# Shaping a minibinder against a DUF1905 protein

The starting design is a 69-residue, three-helix minibinder set against a DUF1905 domain-containing protein from Micrococcales.

Starting design: SNPMGEEIESARIFADHMGEAEALRVIRSLIEEATRKIAASESERDRAALIEFRRQLRRLRREVRERYA

Target: MPTFRTRVMQARVDATGLPVPPEALEELGAGKRPAVVVTVAGYTYRTSVGAMGGRSLIPLSAAHRAASRVAADDEVEVSIELDVGPREAVVPEEVAAALAADPALAEAFRALSSSRQRALVDPIGEAKTDETRARRVEKALAALRG

A model of the two together, with the target as the first chain:
């Protein structure tokens, strides 16, 4: 489990990231963009290592900064480990029913990364009206069908 | 390898781990940078690659907007 010191970098506009030394990625042994569990300032969250401007960066959203009380330009100690388990997507009832009824659709969904699964279904749970929810369910199922 | 493809996937990683407004701000900044690099490019090959990169960023922006529509 690599542990290193790094400086919170403003990546773009108000988005921030934690630069990752190449040695830490090499120690993980899972390529340039591994899914990771990150600990910074006692706060732990799941994400993936990205790259921006030729640098390997762990995304650190505004919500993550608030939770960890870390700010841009802070020097912090970071620990990372591979996220070997799938992150749980909260699959809405409507989508779960459609997947249960159609094995090909279920396989298409299962073939997506955890990140893509959440991107597909999370907006459904954020809908404020039944009409919006139904529209987002149809959109998600259409994306799976191709 | 394909550094532009890696940049698109990284922008997607950032977008997937941020809220809509924050993700859109990041993508817009990348599009603006690509536009400046296209204008400054002296190589036809490099310019064509940057134009395709910007097209992929615009596609990503549409995907994020439609996700929350």
């Amino acid at each position: 489990m690599p542990t290193f010191r790094t400086r919170v970098m403003q990546a773009r506009v108000d988005a921030t990231g934690l630069p990752v030394p190449p040695e830490a990625l090499e120690e993980l042994g899972a390529g340039k963009r591994p899914a990771v569990v990150v600990t910074v300032a006692g706060y732990t969250y799941r994400t993936s290592v990205g790259a921006m401007g030729g640098r390997s960066l762990i995304p650190l959203s505004a919500a993550h900064r608030a939770a960890s009380r870390v700010a841009a330009d802070d020097e912090v100690e970071v620990s990372i480990e591979l996220d070997v388990g799938p992150r749980e997507a909260v699959v809405p009832e409507e989508v779960a029913a459609a997947l249960a009824a159609d094995p090909a659709l279920a396989e298409a969904f299962r073939a997506l990364s955890s990140s893509r699964q959440r991107a597909l279904v999370d907006p459904i749970g954020e809908a404020k009206t039944d009409e919006t929810r139904a529209r987002r369910v149809e959109k998600a199922l259409a994306a799976l069908r191709g | 390898s394909n550094p532009m493809g890696e940049e698109i996937e990284s922008a997607r990683i950032f977008a997937d781990h941020m809220g809509e407004a924050e993700a859109l701000r990041v993508i817009r900044s990348l599009i603006e940078e690509a536009t400046r690099k296209i204008a400054a490019s002296e190589s036809e090959r490099d310019r064509a690659a940057l134009i395709e990169f910007r097209r992929q960023l615009r596609r990503l922006r549409r995907e994020v907007r439609e996700r929350y529509a």

The binder's first helix lies across the target's strands, with I13 against target R33, S48 and G50, and F14 against target M52, L57 and P59. Its second helix runs past target R12 and D14, and its third reaches target P123 and K139. All structures and binding effects here are computed, not measured.

## Mutant 1

In helix 2, R25 forms a salt bridge with target D14, and V26 touches target R12. What follows from R to Q at position 25 and V to E at position 26?

Prediction: A large loss is expected against the starting design, and no reliable pose emerges. Removing a positive charge and a nonpolar contact together may be responsible.

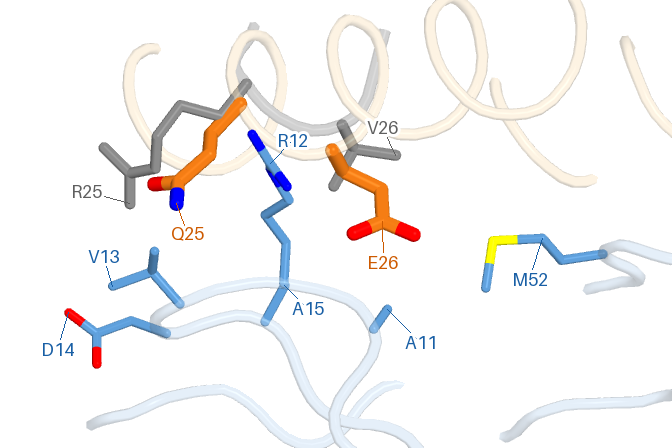
R to Q at position 25 and V to E at position 26 near target R12 and D14, with old side chains gray, new ones orange and target residues blue. Throughout, dashed lines are the polar contacts of just the one model drawn; the discussion ignores those that don't recur across predictions.

## Mutant 2

S10, in helix 1, touches target G50 and hydrogen-bonds to the target A51 backbone; V26 meets target R12. What about S to D at position 10 with V to F at position 26?

Prediction: This is expected to be a much stronger binder and becomes the current lead. D10 keeps the hydrogen bond and adds a salt bridge to target R33, while F26 also reaches target A15 and M52. Charge pairing and broader packing may both contribute.

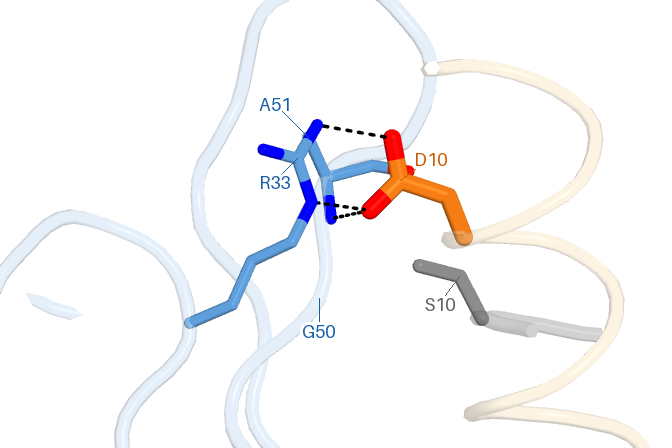
S to D at position 10, beside target R33, G50 and A51.

## Mutant 3

Loop residue E6 and helical D10 both pair with target R33. How do E to K at position 6 and D to E at position 10 fare?

Prediction: They are expected to reduce affinity. K6 only grazes target R33, and E10 keeps its bridge but leaves target G50. Either charge reversal or the longer acid could be responsible.

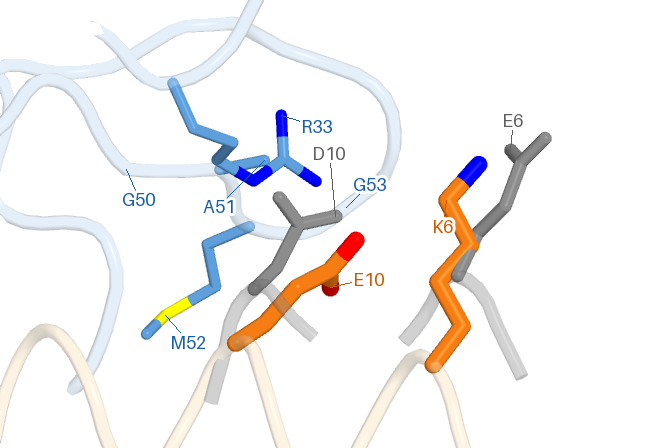
E to K at position 6 and D to E at position 10, near target R33 and A51.

## Mutant 4

E22, in helix 2, touches target S61 and hydrogen-bonds to the target A62 backbone. What does E to Q at position 22 do?

Prediction: A weaker binder is expected. Q22 trades those contacts for target D14, suggesting that the backbone site prefers a charged hydrogen-bond acceptor.

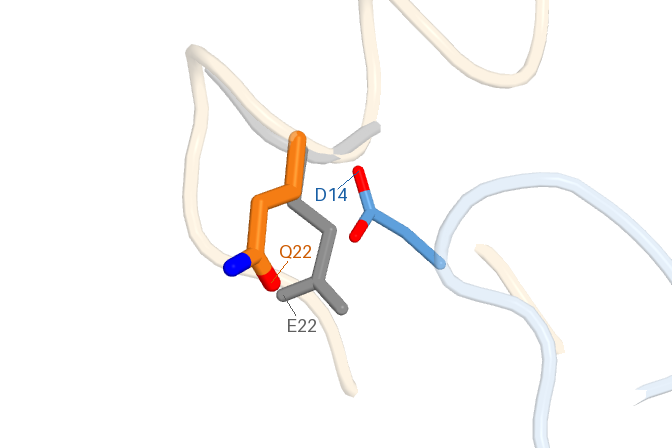
E to Q at position 22 near target D14, with the old binder overlaid on the new pose.

## Mutant 5

R25 still pairs with target D14. What happens with R to T at position 25?

Prediction: Affinity is expected to stay about the same, and the current lead stands. T25 touches target D14 without a salt bridge, so that bridge seems dispensable.

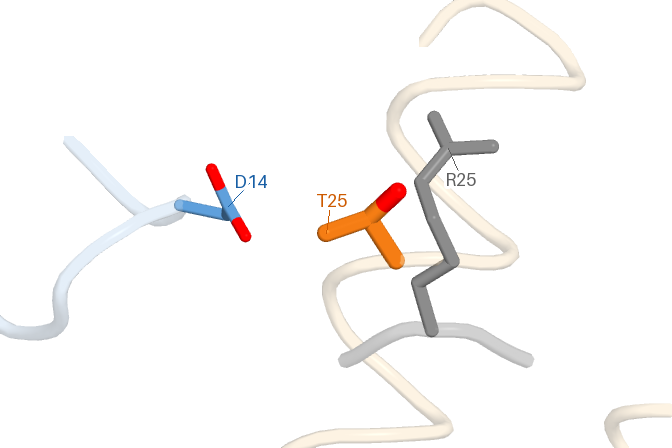
R to T at position 25, beside target D14.

## Mutant 6

Along helix 2, R25 meets target D14 and L30 rests on target R12. What of R to K at position 25 with L to R at position 30?

Prediction: The result is a predicted loss. K25 lacks the salt bridge, and R30 brings positive charge beside target R12. Since threonine is tolerated at 25, repulsion is the likelier cause.

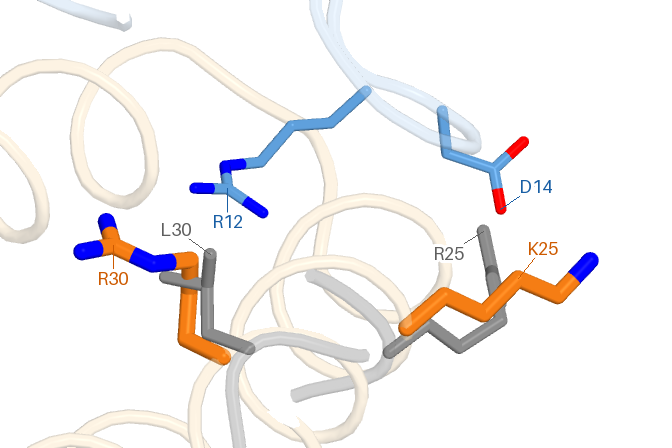
R to K at position 25 and L to R at position 30, near target R12 and D14.

## Mutant 7

D10 engages target R33, G50 and A51, while loop residue G19 has no lasting contact. How do D to W at position 10 and G to N at position 19 compare?

Prediction: Affinity is expected to fall sharply, with no dependable pose. Tryptophan may crowd the site, or the loop may need glycine's flexibility.

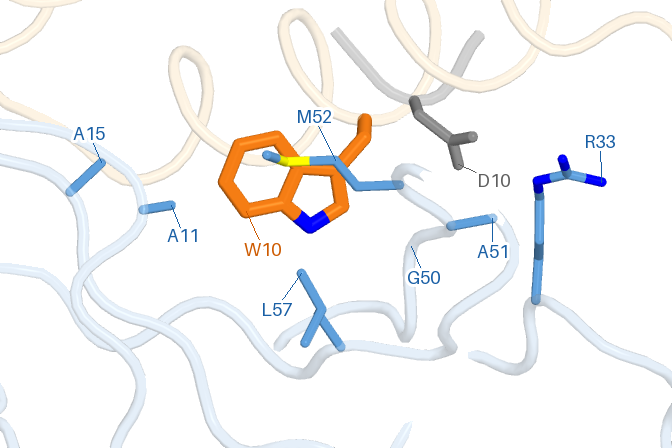
D to W at position 10, near target R33, G50 and A51.

## Mutant 8

D10 pairs with target R33, and E66, in helix 3, grazes target K139. What comes of D to M at position 10 with E to W at position 66?

Prediction: This is expected to be a far weaker binder. The pose shifts, M10 reaches target M52 and L57, and W66 leans on target K139. The added packing apparently cannot replace aspartate's polar bonds, though neither mutation is isolated.

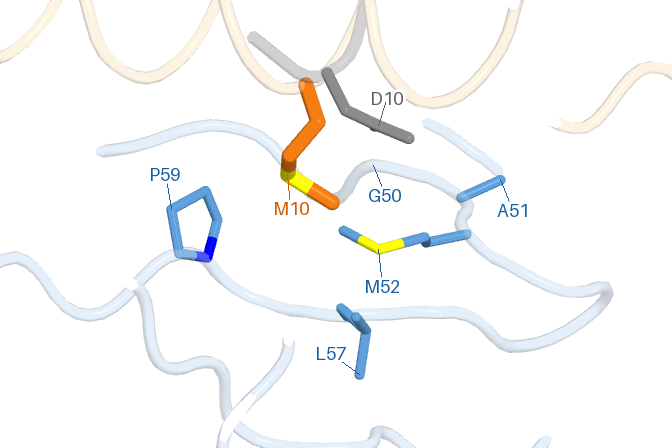
D to M at position 10 near target M52 and L57, with the old binder overlaid.

## Mutant 9

H17, in helix 1, hydrogen-bonds to target T47; A21, in helix 2, has no stable contact. What about H to Q at position 17 with A to K at position 21?

Prediction: A predicted gain makes this the current lead. Q17 hydrogen-bonds to target T47, H64 and the R46 backbone, and through its own backbone to target S61. K21 finds no steady partner, so glutamine's network is the likelier explanation.

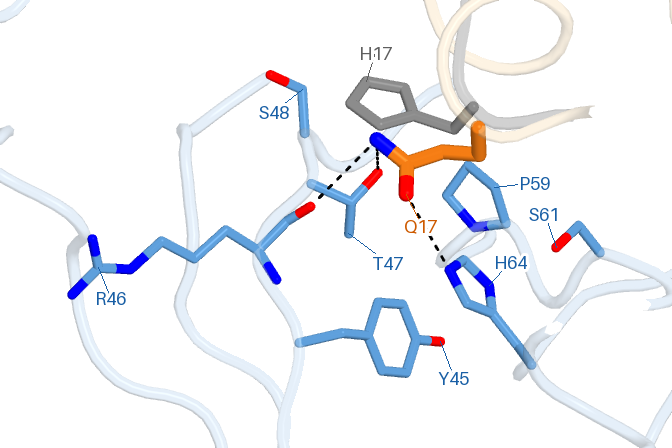
H to Q at position 17, among target R46, T47, S61 and H64.

## Mutant 10

I13 nestles among target R33, S48, V49, G50 and P59, while S29 hydrogen-bonds to target R12 and D14. What follows from I to H at position 13 and S to W at position 29?

Prediction: They are expected to reduce affinity greatly. H13 bonds to the target S48 backbone but packs less widely, and W29 touches target R12 and V13 without serine's hydrogen bonds. Either trade could be costly.

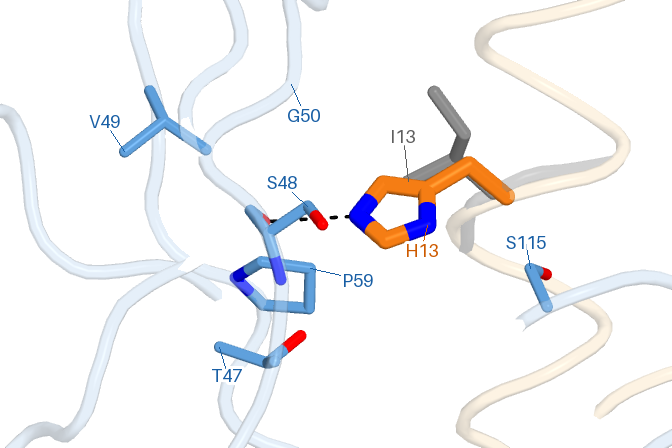
I to H at position 13 near target S48 and P59, with the old binder overlaid.

## Mutant 11

F14 covers target G50, M52, L57 and P59, and L30 touches target R12. How do F to Y at position 14 and L to P at position 30 fare?

Prediction: A large loss is predicted. Y14 retains most contacts, while P30 loses target R12. Proline probably disturbs helix 2, although tyrosine's hydroxyl may also suit the nonpolar patch poorly.

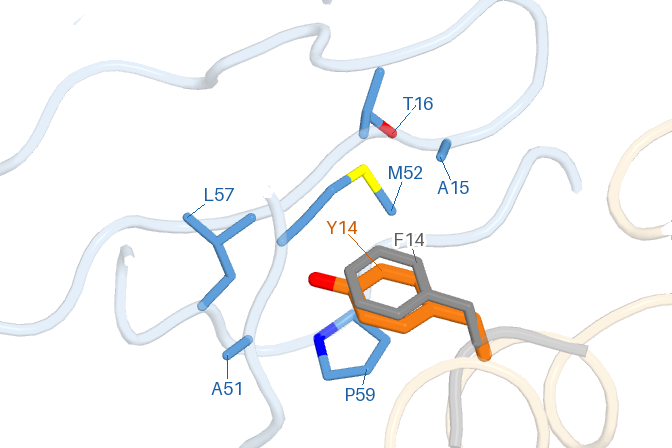
F to Y at position 14 near target M52, L57 and P59, with the old binder overlaid.

## Mutant 12

E6 now simply rests against target R33. What does E to I at position 6 do?

Prediction: It is expected to enhance affinity and joins the current lead. I6 settles on target M52, and binder G5 gains a backbone hydrogen bond with target G53. Hydrophobic packing plausibly anchors the loop.

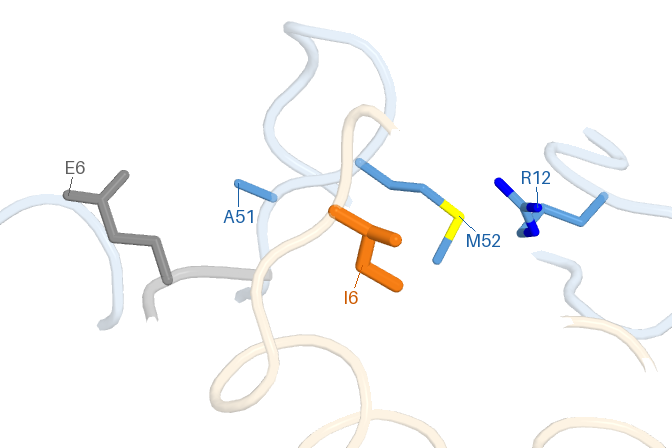
E to I at position 6 near target M52, with the old binder overlaid.

## Mutant 13

F14 contacts target A15, M52, L57 and P59, and E22 bonds to the target A62 backbone. What of F to L at position 14 with E to K at position 22?

Prediction: A much weaker binder is expected. L14 misses target A15 and L57, and K22 loses the hydrogen bond. Leucine may be too small, and lysine cannot replace an acceptor.

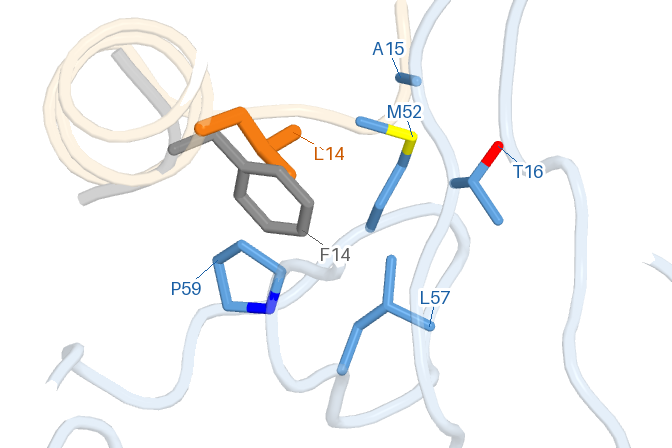
F to L at position 14, near target A15, M52, L57 and P59.

## Mutant 14

I13 touches target R33, S48, G50 and P59; Q17 bonds to target R46, T47, S61 and H64. What happens with I to L at position 13 and Q to D at position 17?

Prediction: Little change in affinity is expected, so neither is kept. L13 retains target S48 and P59, while D17 hydrogen-bonds to target S61 and H64, perhaps a comparable polar network.

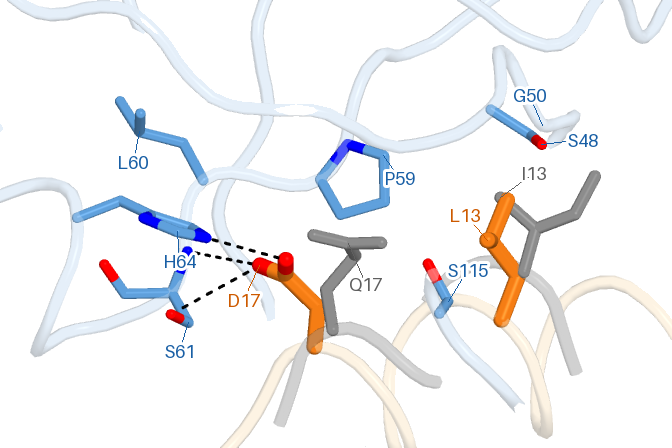
I to L at position 13 and Q to D at position 17, near target P59, S61 and H64.

## Mutant 15

G5 bonds to the target G53 backbone, and Q17 links target R46, T47 and H64. What comes of G to M at position 5 with Q to H at position 17?

Prediction: The pair is expected to reduce affinity. M5 preserves the backbone bond, but H17 loses target R46, P59 and H64, which points to position 17 as the probable cause.

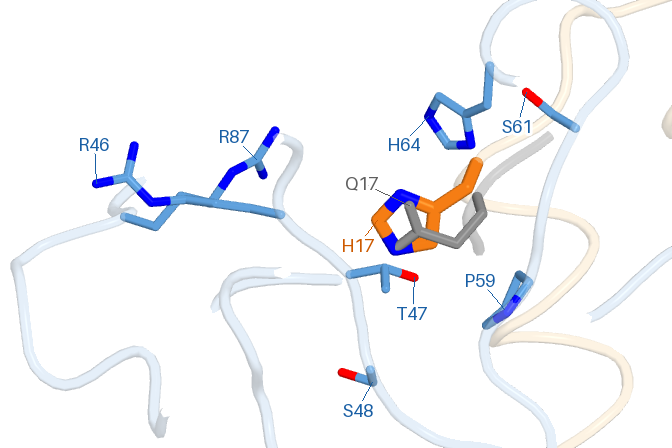
Q to H at position 17, near target R46, T47 and H64.

## Mutant 16

E9, in helix 1, forms a salt bridge with target R33, and R25 touches target D14. What about E to A at position 9 with R to N at position 25?

Prediction: Predicted affinity is essentially unchanged, and the current lead stays. A9 still touches target R33, and N25 brushes target D14. Binder D10 may make E9's bridge redundant.

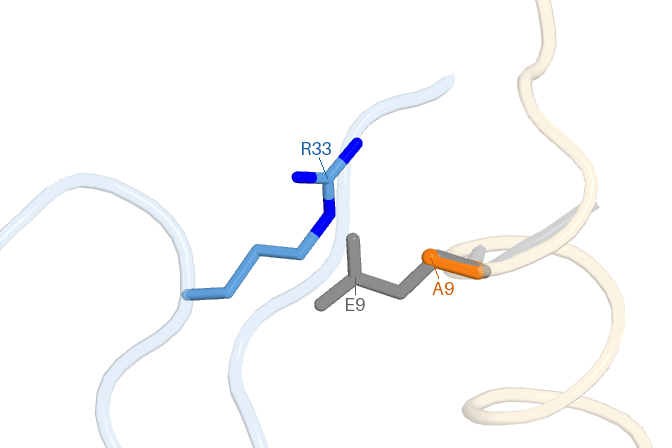
E to A at position 9, beside target R33.

## Mutant 17

D10 holds target R33 and A51, while F14 covers the patch around target L57. How do D to P at position 10 and F to M at position 14 fare?

Prediction: The predicted loss is large, with no trustworthy pose to interpret. Proline may distort helix 1, and methionine may pack less well than an aromatic ring.

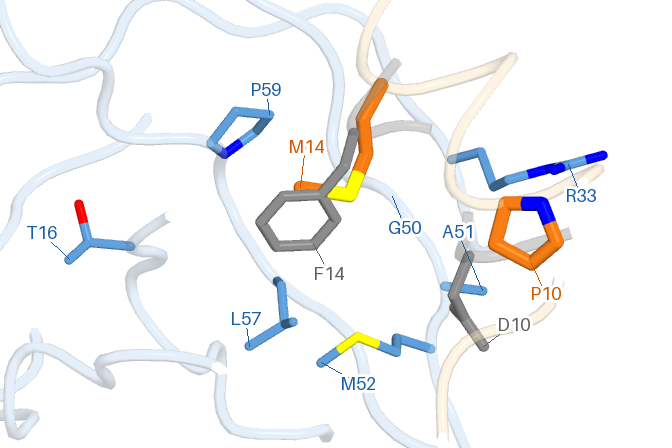
D to P at position 10 and F to M at position 14, near target R33, M52 and L57.

## What this target wants

The best design is mutant 12, expected to bind far more strongly than the start. It carries I6, D10, Q17, K21 and F26.

Final design: SNPMGIEIEDARIFADQMGEKEALRFIRSLIEEATRKIAASESERDRAALIEFRRQLRRLRREVRERYA

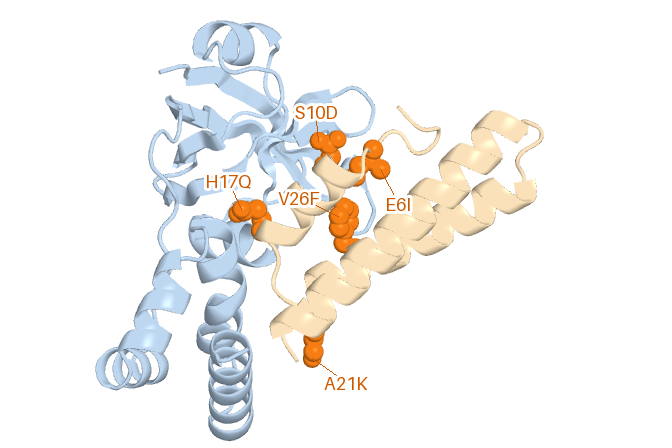
The final complex, with the target pale blue, the binder pale orange and side chains that differ from the start as orange spheres.

The predictions favor an interface built on helix 1: a short acid at 10 for target R33 and A51, an aliphatic residue at 13, phenylalanine at 14 for target M52, L57 and P59, and glutamine, or perhaps aspartate, at 17 for target S61 and H64. Around these, they favor hydrophobic residues at 6 and 26 against target M52, and glutamate at 22 for the target A62 backbone. Binder positions 9 and 25 appear tolerant.

They disfavor losing the acid at 22 and, with less certainty because the mutations come in pairs, larger residues at 10, positive charge beside target R12, and proline within the contacting helices.